A histidine on a loop stands out among the largely hydrophobic residues around it, offering a binder both a ring to lean on and a backbone to hydrogen bond with. It belongs to our target, a coenzyme Q-binding protein COQ10 START domain-containing protein from Sordariales.

The target sequence is: MVHISSEIEINRPPADVRAVVLDFPNWPQWLKTGLLLRPLDTTKPGTALRRGDKLHSDFEGIVVKPVVVENTPATFQWRGSFHGLIKGHHSVFFKDSEKTLGGTTLVHSEEVKGVLAFMFRKKAKQGKVTQEAIRGFNRDLKARAEAL

The binder, a 125-residue nanobody, starts as: EVQLLESGGGEVQPGGSLRLSCAASGFTVSNSIMSWYRQAPGKQREWVSTITPAGTGYYAESVKGRFTISRDNAKNTLYLQMSSLRAEDTAVYYCAKIDMTTKEERKTIILKIYWGQGTLVTVKP

A model of the two together, with the target as the first chain:
């Protein structure tokens, strides 16, 4: 198993940050990295997503149809499989910040399993690409949330 | 040219066993990531099992403990031993060679999957 994680301080309440994340149709307006995510059922708003609902994910050329694992005020999580060779569990946590009064500590992580999980190790090319994409997501989310 | 030819499919009773074979040419099976996939009527193709060059087998949860992937390097052939077969195992089974490359300009992996023609396994109700 490989674990990749990054966090960032966002000067907005967790509920506001979560609302930006769950507003999937507007992701192209602010997200510049290679992660694309949307509900498979386009009639369902992000706030209505429940455990088991399906998504469409494209992460740096890896396209999967993951399922929602958790959608609460504290976290949004999903898991997926790419051809059975790479299995990912992706998590976004919206924590009350201890550093930024009234703000959010946003923790963004992924756990990678499967026969090809070794490719995502910290020093490997795909691991570096993934780490940079997660960091970029966090920066873009911060910028978007703080501008609203 | 990569060629994969599956055989060994057929009809079997529930609880029965079958052994699928995949004769490969144009590459060396023991140096490759080799997989079995299956596709039931009306469903998407799903992963069943993978064997790595090191000889380690990996399995989908639905077949773990019932299926065994193996190879015969002298015959350049991949196998899937299926036991305790169930109705839900009915599908066309495909042999696959998994090629990985890193596309330099995109700094990401590219997976190319070479498919065989498939062999039908039917588990009678």
């Amino acid at each position: 198993m490989v674990h990749i994680s990054s966090e960032i301080e966002i000067n907005r309440p967790p509920a506001d940050v979560r609302a930006v994340v769950l507003d999937f149709p507007n992701w192209p307006q602010w997200l510049k990295t290679g992660l694309l995510l949307r509900p498979l059922d386009t009639t369902k708003p992000g706030t209505a997503l429940r455990r088991g609902d399906k998504l469409h994910s494209d992460f740096e050329g890896i396209v999967v149809k993951p399922v929602v694992v958790e959608n609460t005020p504290a976290t949004f999580q999903w898991r997926g499989s790419f051809h059975g060779l790479i299995k990912g569990h992706h998590s976004v946590f919206f924590k009350d910040s201890e550093k930024t009064l009234g703000g959010t500590t946003l923790v963004h992580s992924e756990e990678v399993k499967g026969v090809l999980a070794f490719m995502f190790r910290k020093k490997a090319k795909q691991g570096k690409v993934t780490q940079e994409a997660i960091r970029g997501f966090n920066r873009d989310l911060k910028a978007r949330a703080e501008a609203l | 040219e990569v060629q994969l030819l599956e055989s060994g499919g057929g009809e079997v009773q529930p609880g029965g066993s079958l052994r699928l074979s995949c004769a490969a040419s144009g590459f060396t099976v023991s140096n490759s990531i080799m997989s079995w996939y299956r596709q039931a009527p009306g469903k998407q193709r799903e992963w069943v099992s993978t064997i790595t060059p090191a000889g380690t087998g990996y399995y989908a949860e639905s077949v773990k403990g019932r299926f065994t992937i193996s190879r015969d390097n002298a015959k350049n052939t991949l196998y899937l031993q299926m036991s305790s077969l169930r109705a839900e195992d009915t599908a066309v089974y495909y042999c696959a060679k998994i090629d990985m490359t890193t596309k330099e300009e995109r700094k990401t992996i590219i997976l190319k999957i070479y498919w065989g023609q498939g062999t039908l396994v039917t588990v009678k109700p």

Every structure here is predicted, and every binding outcome is computed from those structures rather than measured. Numbering runs sequentially along each chain, with no antibody scheme. Each candidate makes replacements in the incumbent, the best binder design so far.

We begin with p.Thr50Lys + p.Ile98Gln. Thr50, in CDR2, rests on target Val115, and Ile98, in CDR3, on target Leu85. Of the two designs, the incumbent is predicted to be the better binder by far. The candidate cannot be placed on the target with confidence. Bringing charged and polar groups up against hydrocarbon is probably costly, though either replacement could be responsible.

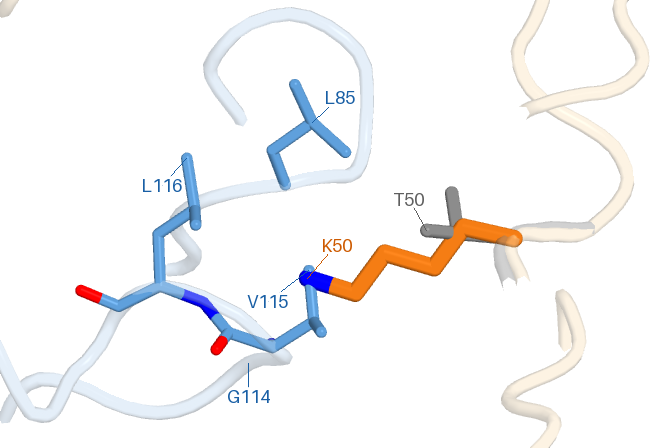
The p.Thr50Lys site near target Leu85, Val115 and Leu116, with the old side chain gray, the new one orange and target residues blue. Here and below, any dashes link polar atoms that lie close in one sampled model; only those that persist from model to model count as bonds in the text.

Next is p.Thr108His + p.Leu111Lys, in CDR3, where Thr108 touches target Glu60 and Leu111 touches target Phe82. Predicted binding is likely on par with the incumbent's, and the starting design stays. His108 grazes target Gln126, and Lys111 finds no lasting partner. Binder Ile110 picks up Phe82, which may make up for the missing leucine.

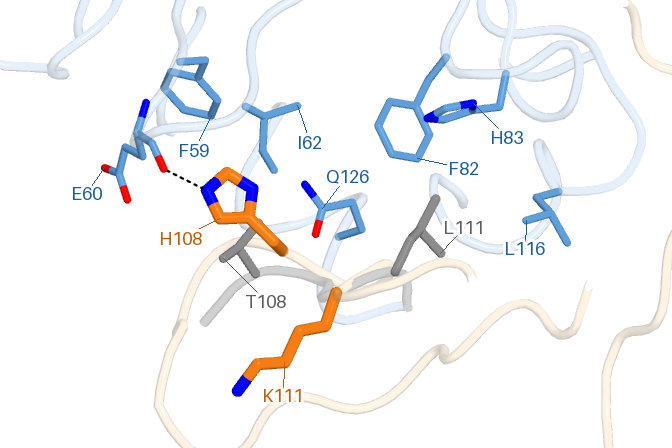
The p.Thr108His + p.Leu111Lys sites with target Glu60, Phe82 and Gln126.

With p.Thr108Ser, the threonine against target Glu60 gives up its methyl group. On this prediction, binding would be about the same, so the incumbent remains. Ser108 hydrogen bonds to Glu60, suggesting that a hydroxyl serves about as well here without the methyl.

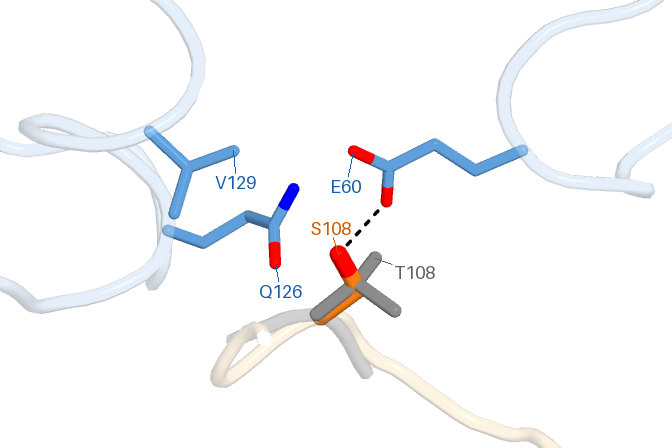
The p.Thr108Ser site with target Glu60, Gln126 and Val129.

The pair p.Thr102Ala + p.Thr108Val removes the hydroxyls of the CDR3 threonines that touch target Lys125 and Glu60, respectively. In the model, it behaves as a greatly improved binder and becomes the incumbent.

The nanobody shifts its pose. Ala102 nestles against the target's helical Lys125, Gln126 and Val129, and Val108 meets target Phe59. Binder Ile33 gains target Leu116 and Met119, and binder Trp47 gains Leu85, while binder Thr50 and Met100 leave Val115 and Leu116, respectively. Plausibly the small alanine lets the loop approach the helix while valine suits the aromatic ring, but their contributions cannot be separated.

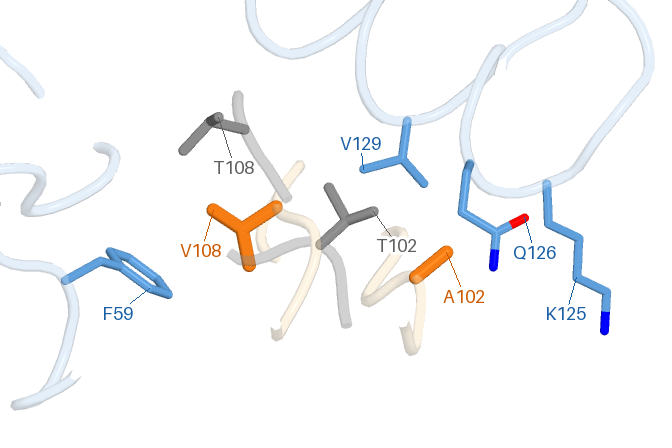
The p.Thr102Ala + p.Thr108Val sites with target Phe59, Lys125, Gln126 and Val129.

Aromatic rings arrive with p.Thr52Phe + p.Glu104Trp. Thr52, in CDR2, only brushes target Leu116 and Phe118, while Glu104, in CDR3, lies on target Val129. We'd expect binding to be weaker than the incumbent's. Phe52 does reach target Val115, Leu116 and Phe118, and Trp104 covers target Lys128, Val129 and Glu132. However, binder Trp47 loses Leu85, and binder Met100 loses target Ile86 and a backbone hydrogen bond to Gln126. The added bulk may unsettle the existing fit.

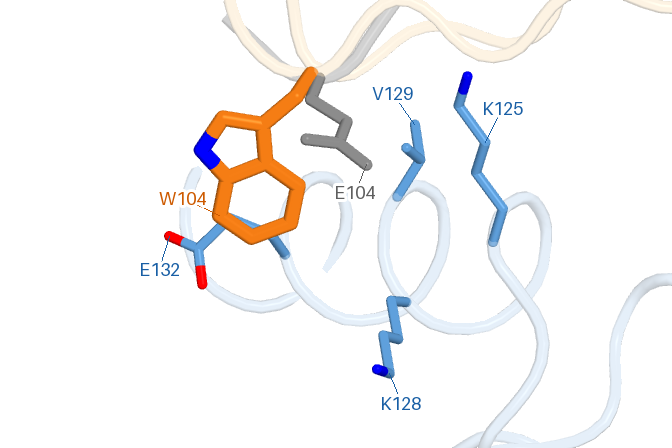
The p.Glu104Trp site with target Lys128, Val129 and Glu132.

In p.Ile109Val, a CDR3 side chain lying against target Gln126 and Val129 becomes one carbon smaller. Between candidate and incumbent, the better predicted binder is the incumbent. The pose moves, with Val109 touching target Met119 and making a backbone hydrogen bond to Gln126. Binder Ile33 and Trp47 give up their recently gained contacts, and several from the starting design return. Isoleucine's extra reach may help hold the newer pose.

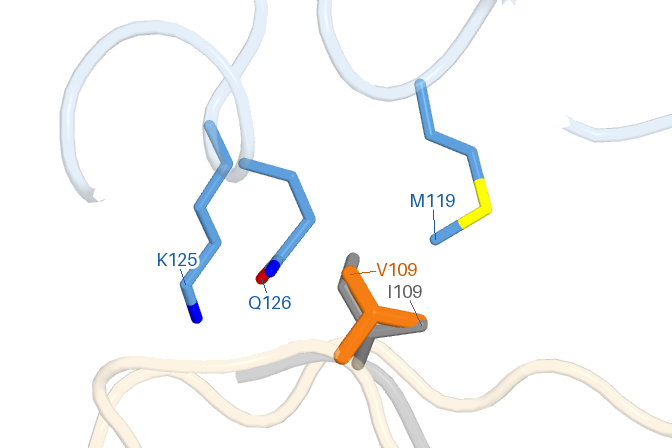
The p.Ile109Val site with target Met119, Lys125 and Gln126.

The replacement p.Glu104Gln neutralizes the glutamate resting on target Val129 while roughly keeping its shape. By this prediction, it would weaken binding. Gln104 has no stable contact, and the nanobody shifts, taking its Ile33 off target Leu116 and Met119 and its Trp47 off Leu85. Since the tryptophan candidate also lacks this charge, attraction to nearby target lysines may matter, although the Val129 contact alone does not explain it.

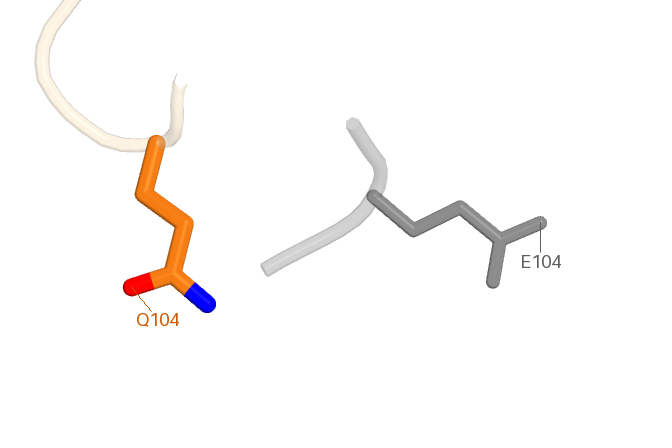
A close-up of p.Glu104Gln in the binder.

Now consider p.Ile109Leu + p.Ile113Gln, both in CDR3. Ile109 touches target Gln126 and Val129, and Ile113 leans on the target's loop histidine, His83. This candidate is modelled as a severely compromised binder, and no reliable pose emerges. Leucine's different branching may fit the helix poorly, or glutamine may be too polar for its surroundings. There are no contacts to settle the matter.

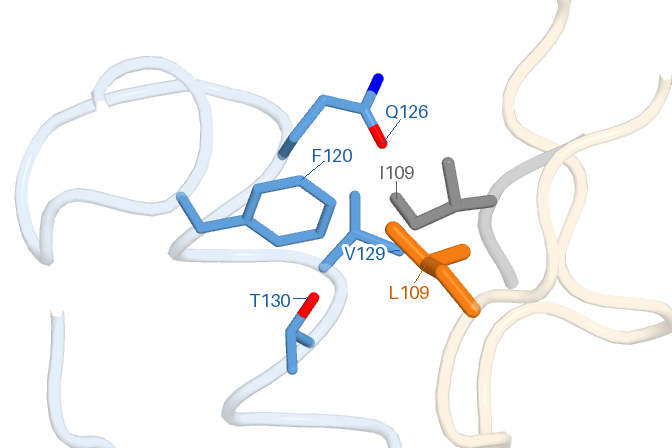
The p.Ile109Leu site with target Phe120, Gln126, Val129 and Thr130.

Another pair of isoleucines changes in p.Ile33Phe + p.Ile98Glu. Ile33, in CDR1, sits on target Leu116 and Met119, and Ile98 on target Leu85. We'd expect much weaker binding than the incumbent's. The prediction offers no trustworthy arrangement of the complex. As with glutamine earlier, a polar group at position 98 may be unwelcome beside Leu85, though crowding by Phe33 could also contribute.

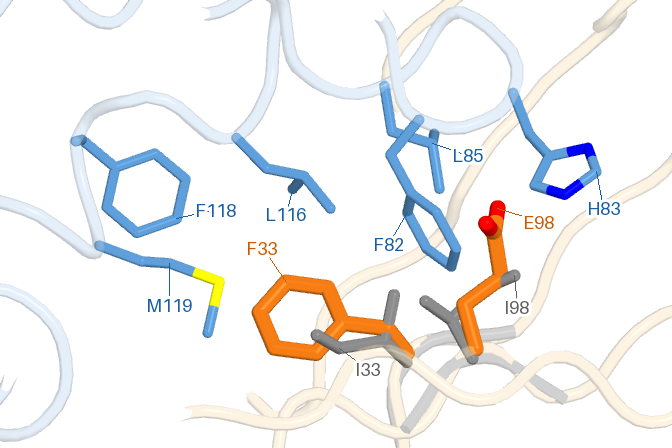
The p.Ile33Phe + p.Ile98Glu sites with target Leu85, Leu116 and Met119.

The candidate p.Arg106Leu + p.Ile113His alters a CDR3 arginine that forms a salt bridge with target Glu60, along with the isoleucine on target His83. Of the two designs, the prediction strongly prefers the incumbent. Leu106 scarcely reaches Glu60, whereas His113 still lies against target Phe82 and His83. That makes the lost salt bridge the likelier cause, without clearing the histidine.

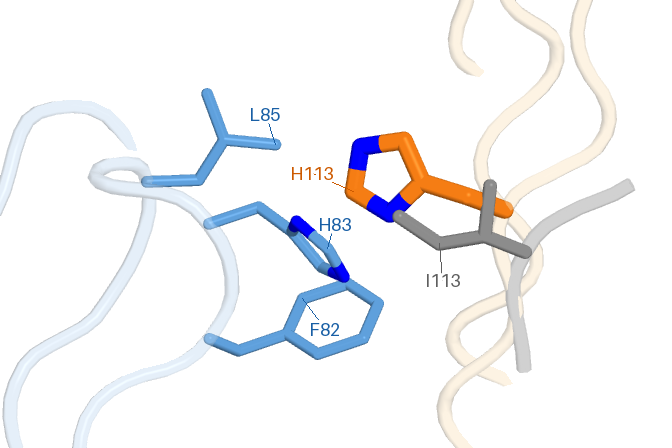
The p.Ile113His site with target Phe82, His83 and Leu85.

Over in CDR2, p.Tyr58Leu replaces a ring that touches target Val115 and Phe118. Of candidate and incumbent, the better predicted binder is the candidate, so Leu58 is carried forward. It keeps Val115 and lets go of Phe118. Elsewhere, binder Ile109 gains target Phe120 and binder Ile110 loses Phe59. A smaller hydrophobic side chain may let the surfaces settle together, but the contacts give no clear explanation.

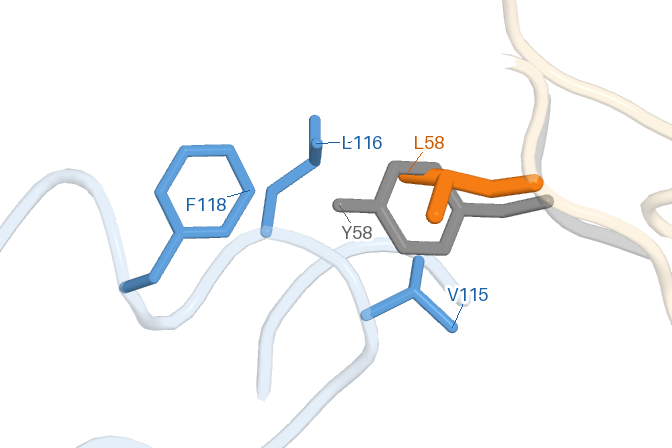
The p.Tyr58Leu site with target Val115, Leu116 and Phe118.

Both side chains grow in p.Ala102Val + p.Val108Ile. Ala102 faces target Lys125, Gln126 and Val129, and Val108 faces target Phe59. The computed result is a binder likely looser than the incumbent. Both positions keep those partners, but binder Met100 loses target Ile86 and its backbone hydrogen bond to Gln126, and binder Glu104 trades Val129 for a salt bridge with Lys125. Extra volume at either position may nudge the neighboring loop out of place.

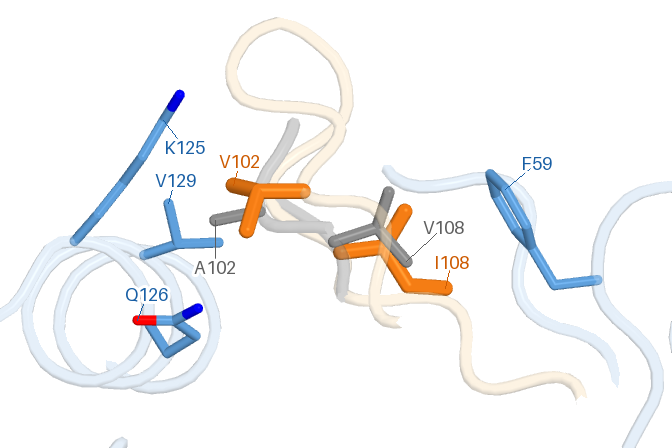
The p.Ala102Val + p.Val108Ile sites with target Phe59, Lys125, Gln126 and Val129.

With p.Leu58Tyr + p.Leu111Asp, the leucine on target Val115 reverts to tyrosine, and the one on target Phe82 becomes acidic. On this prediction, binding would be far weaker. Tyr58 still touches Val115, but Asp111 has no steady partner and the pose changes, separating binder Ile33 from target Met119 and binder Met100 from target Ile86. Undoing Leu58 probably explains part of the drop. Lysine at 111 is tolerated in an earlier setting, so any further cost may reflect aspartate's short, negative side chain or the different pose.

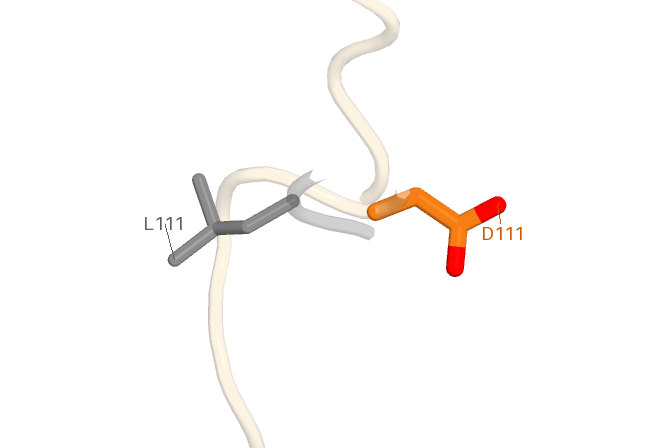
A close-up of p.Leu111Asp in the binder.

The CDR3 pair p.Met100Ile + p.Lys112Tyr comes next. Met100 lies among target Ile86, Met119 and Phe120, with a backbone hydrogen bond to Gln126, while Lys112 just skims target Phe82. The modelled candidate behaves much like the incumbent and is not adopted. Ile100 preserves those interactions, and Tyr112 remains at the margin. This hydrophobic patch seems to accept either methionine or isoleucine.

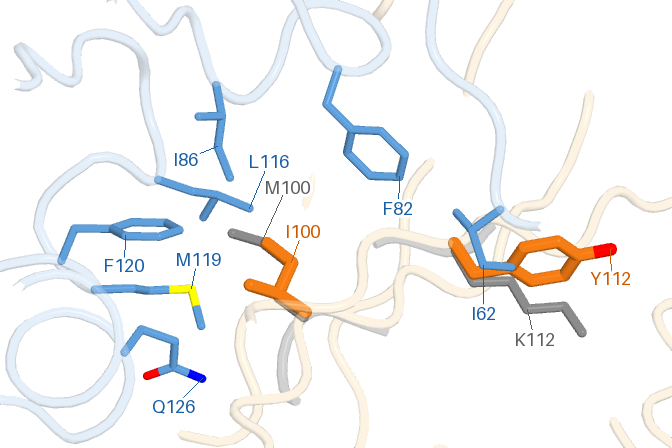
The p.Met100Ile + p.Lys112Tyr sites with target Phe82, Ile86, Met119, Phe120 and Gln126.

In p.Met100Gln + p.Ala102Tyr, that same methionine turns polar, and the alanine against target Lys125, Gln126 and Val129 gains a large ring. We'd expect binding to fall far below the incumbent's. Gln100 retains only target Met119, Tyr102 hardly meets Val129, and binder Lys107 comes off target Glu132. Glutamine probably suits the oily patch poorly, and tyrosine may not fit against the helix. Either could displace the loop.

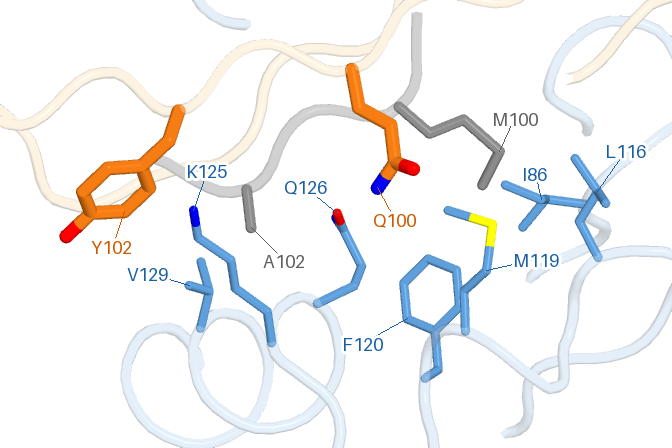
The p.Met100Gln + p.Ala102Tyr sites with target Ile86, Met119, Phe120 and Val129.

The candidate p.Ser35Gly + p.Val108Gly strips the side chains from Ser35, in CDR1, which lightly touches target Leu85, and Val108, which sits on target Phe59. Of the two designs, the incumbent is much the better predicted binder. The candidate's placement is too uncertain to read contacts from. Lost packing on Phe59 and glycine's added flexibility are both plausible causes.

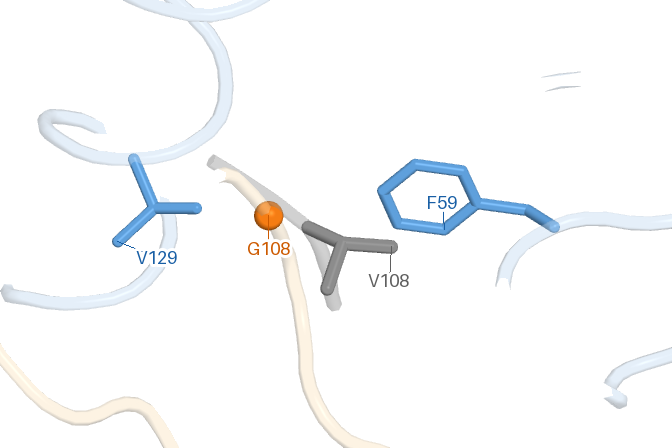
The p.Val108Gly site with target Phe59 and Val129.

In p.Met100Ile + p.Ile113Ala, isoleucine again replaces the methionine among target Ile86, Met119 and Phe120, while the side chain on target His83 shrinks. The prediction is a binder likely tighter than the incumbent, and both replacements are kept.

Ile100 holds the patch and the backbone hydrogen bond, and also presses on target Gln126. Ala113 only grazes target Phe82 and His83, but the binder's framework Trp115 now meets His83, and its Arg106 and Ile110 meet Phe59. Because the earlier Ile100 candidate changes little, alanine making room for tryptophan is an attractive explanation, though neither replacement is tested alone.

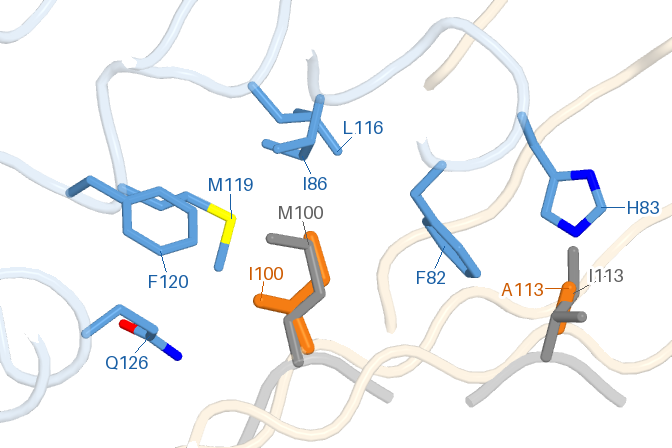
The p.Met100Ile + p.Ile113Ala sites with target His83, Ile86, Met119, Phe120 and Gln126.

That makes p.Tyr58Leu + p.Met100Ile + p.Thr102Ala + p.Thr108Val + p.Ile113Ala the best design overall. It is predicted to bind far better than the starting nanobody, with a confidently modelled interface.

Its sequence is: EVQLLESGGGEVQPGGSLRLSCAASGFTVSNSIMSWYRQAPGKQREWVSTITPAGTGLYAESVKGRFTISRDNAKNTLYLQMSSLRAEDTAVYYCAKIDITAKEERKVIILKAYWGQGTLVTVKP

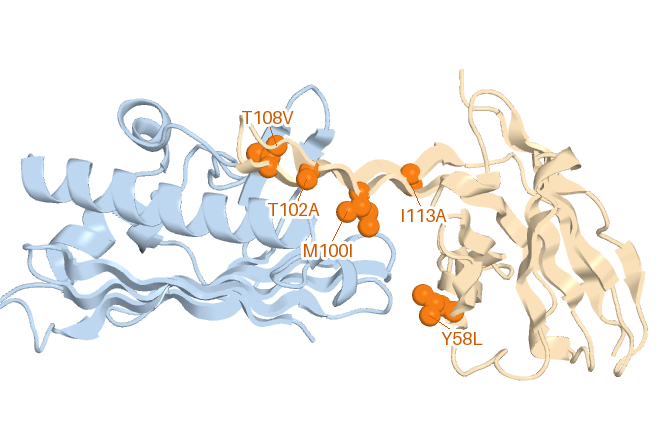
The whole final complex, with the target pale blue, the binder pale orange and side chains that differ from the start as orange spheres.

For this target, the predictions favor a closely fitted hydrophobic surface carried mainly by CDR3. That means isoleucine at binder position 98 against target Leu85, and isoleucine or methionine at 100 against Ile86, Met119 and Phe120. Along the target helix bearing Gln126 and Val129, they favor a small alanine at 102 and isoleucine at 109, with valine at 108 to meet Phe59. In the other binder loops, Ile33 covers target Leu116 and Met119, and leucine is preferred to tyrosine at 58, beside Val115. Target His83 is held by framework Tyr37 and Trp115, with a small residue at 113 alongside.

The favored design also keeps the binder's charged Glu104, Arg106 and Lys107, the last forming a salt bridge with target Glu132. The predictions argue against neutralizing 104 or shortening 109. With less certainty, since the replacements come in pairs, they also discourage polar side chains at 98 and 100, lysine at 50, aspartate at 111, extra bulk at 102 and glycine at 108.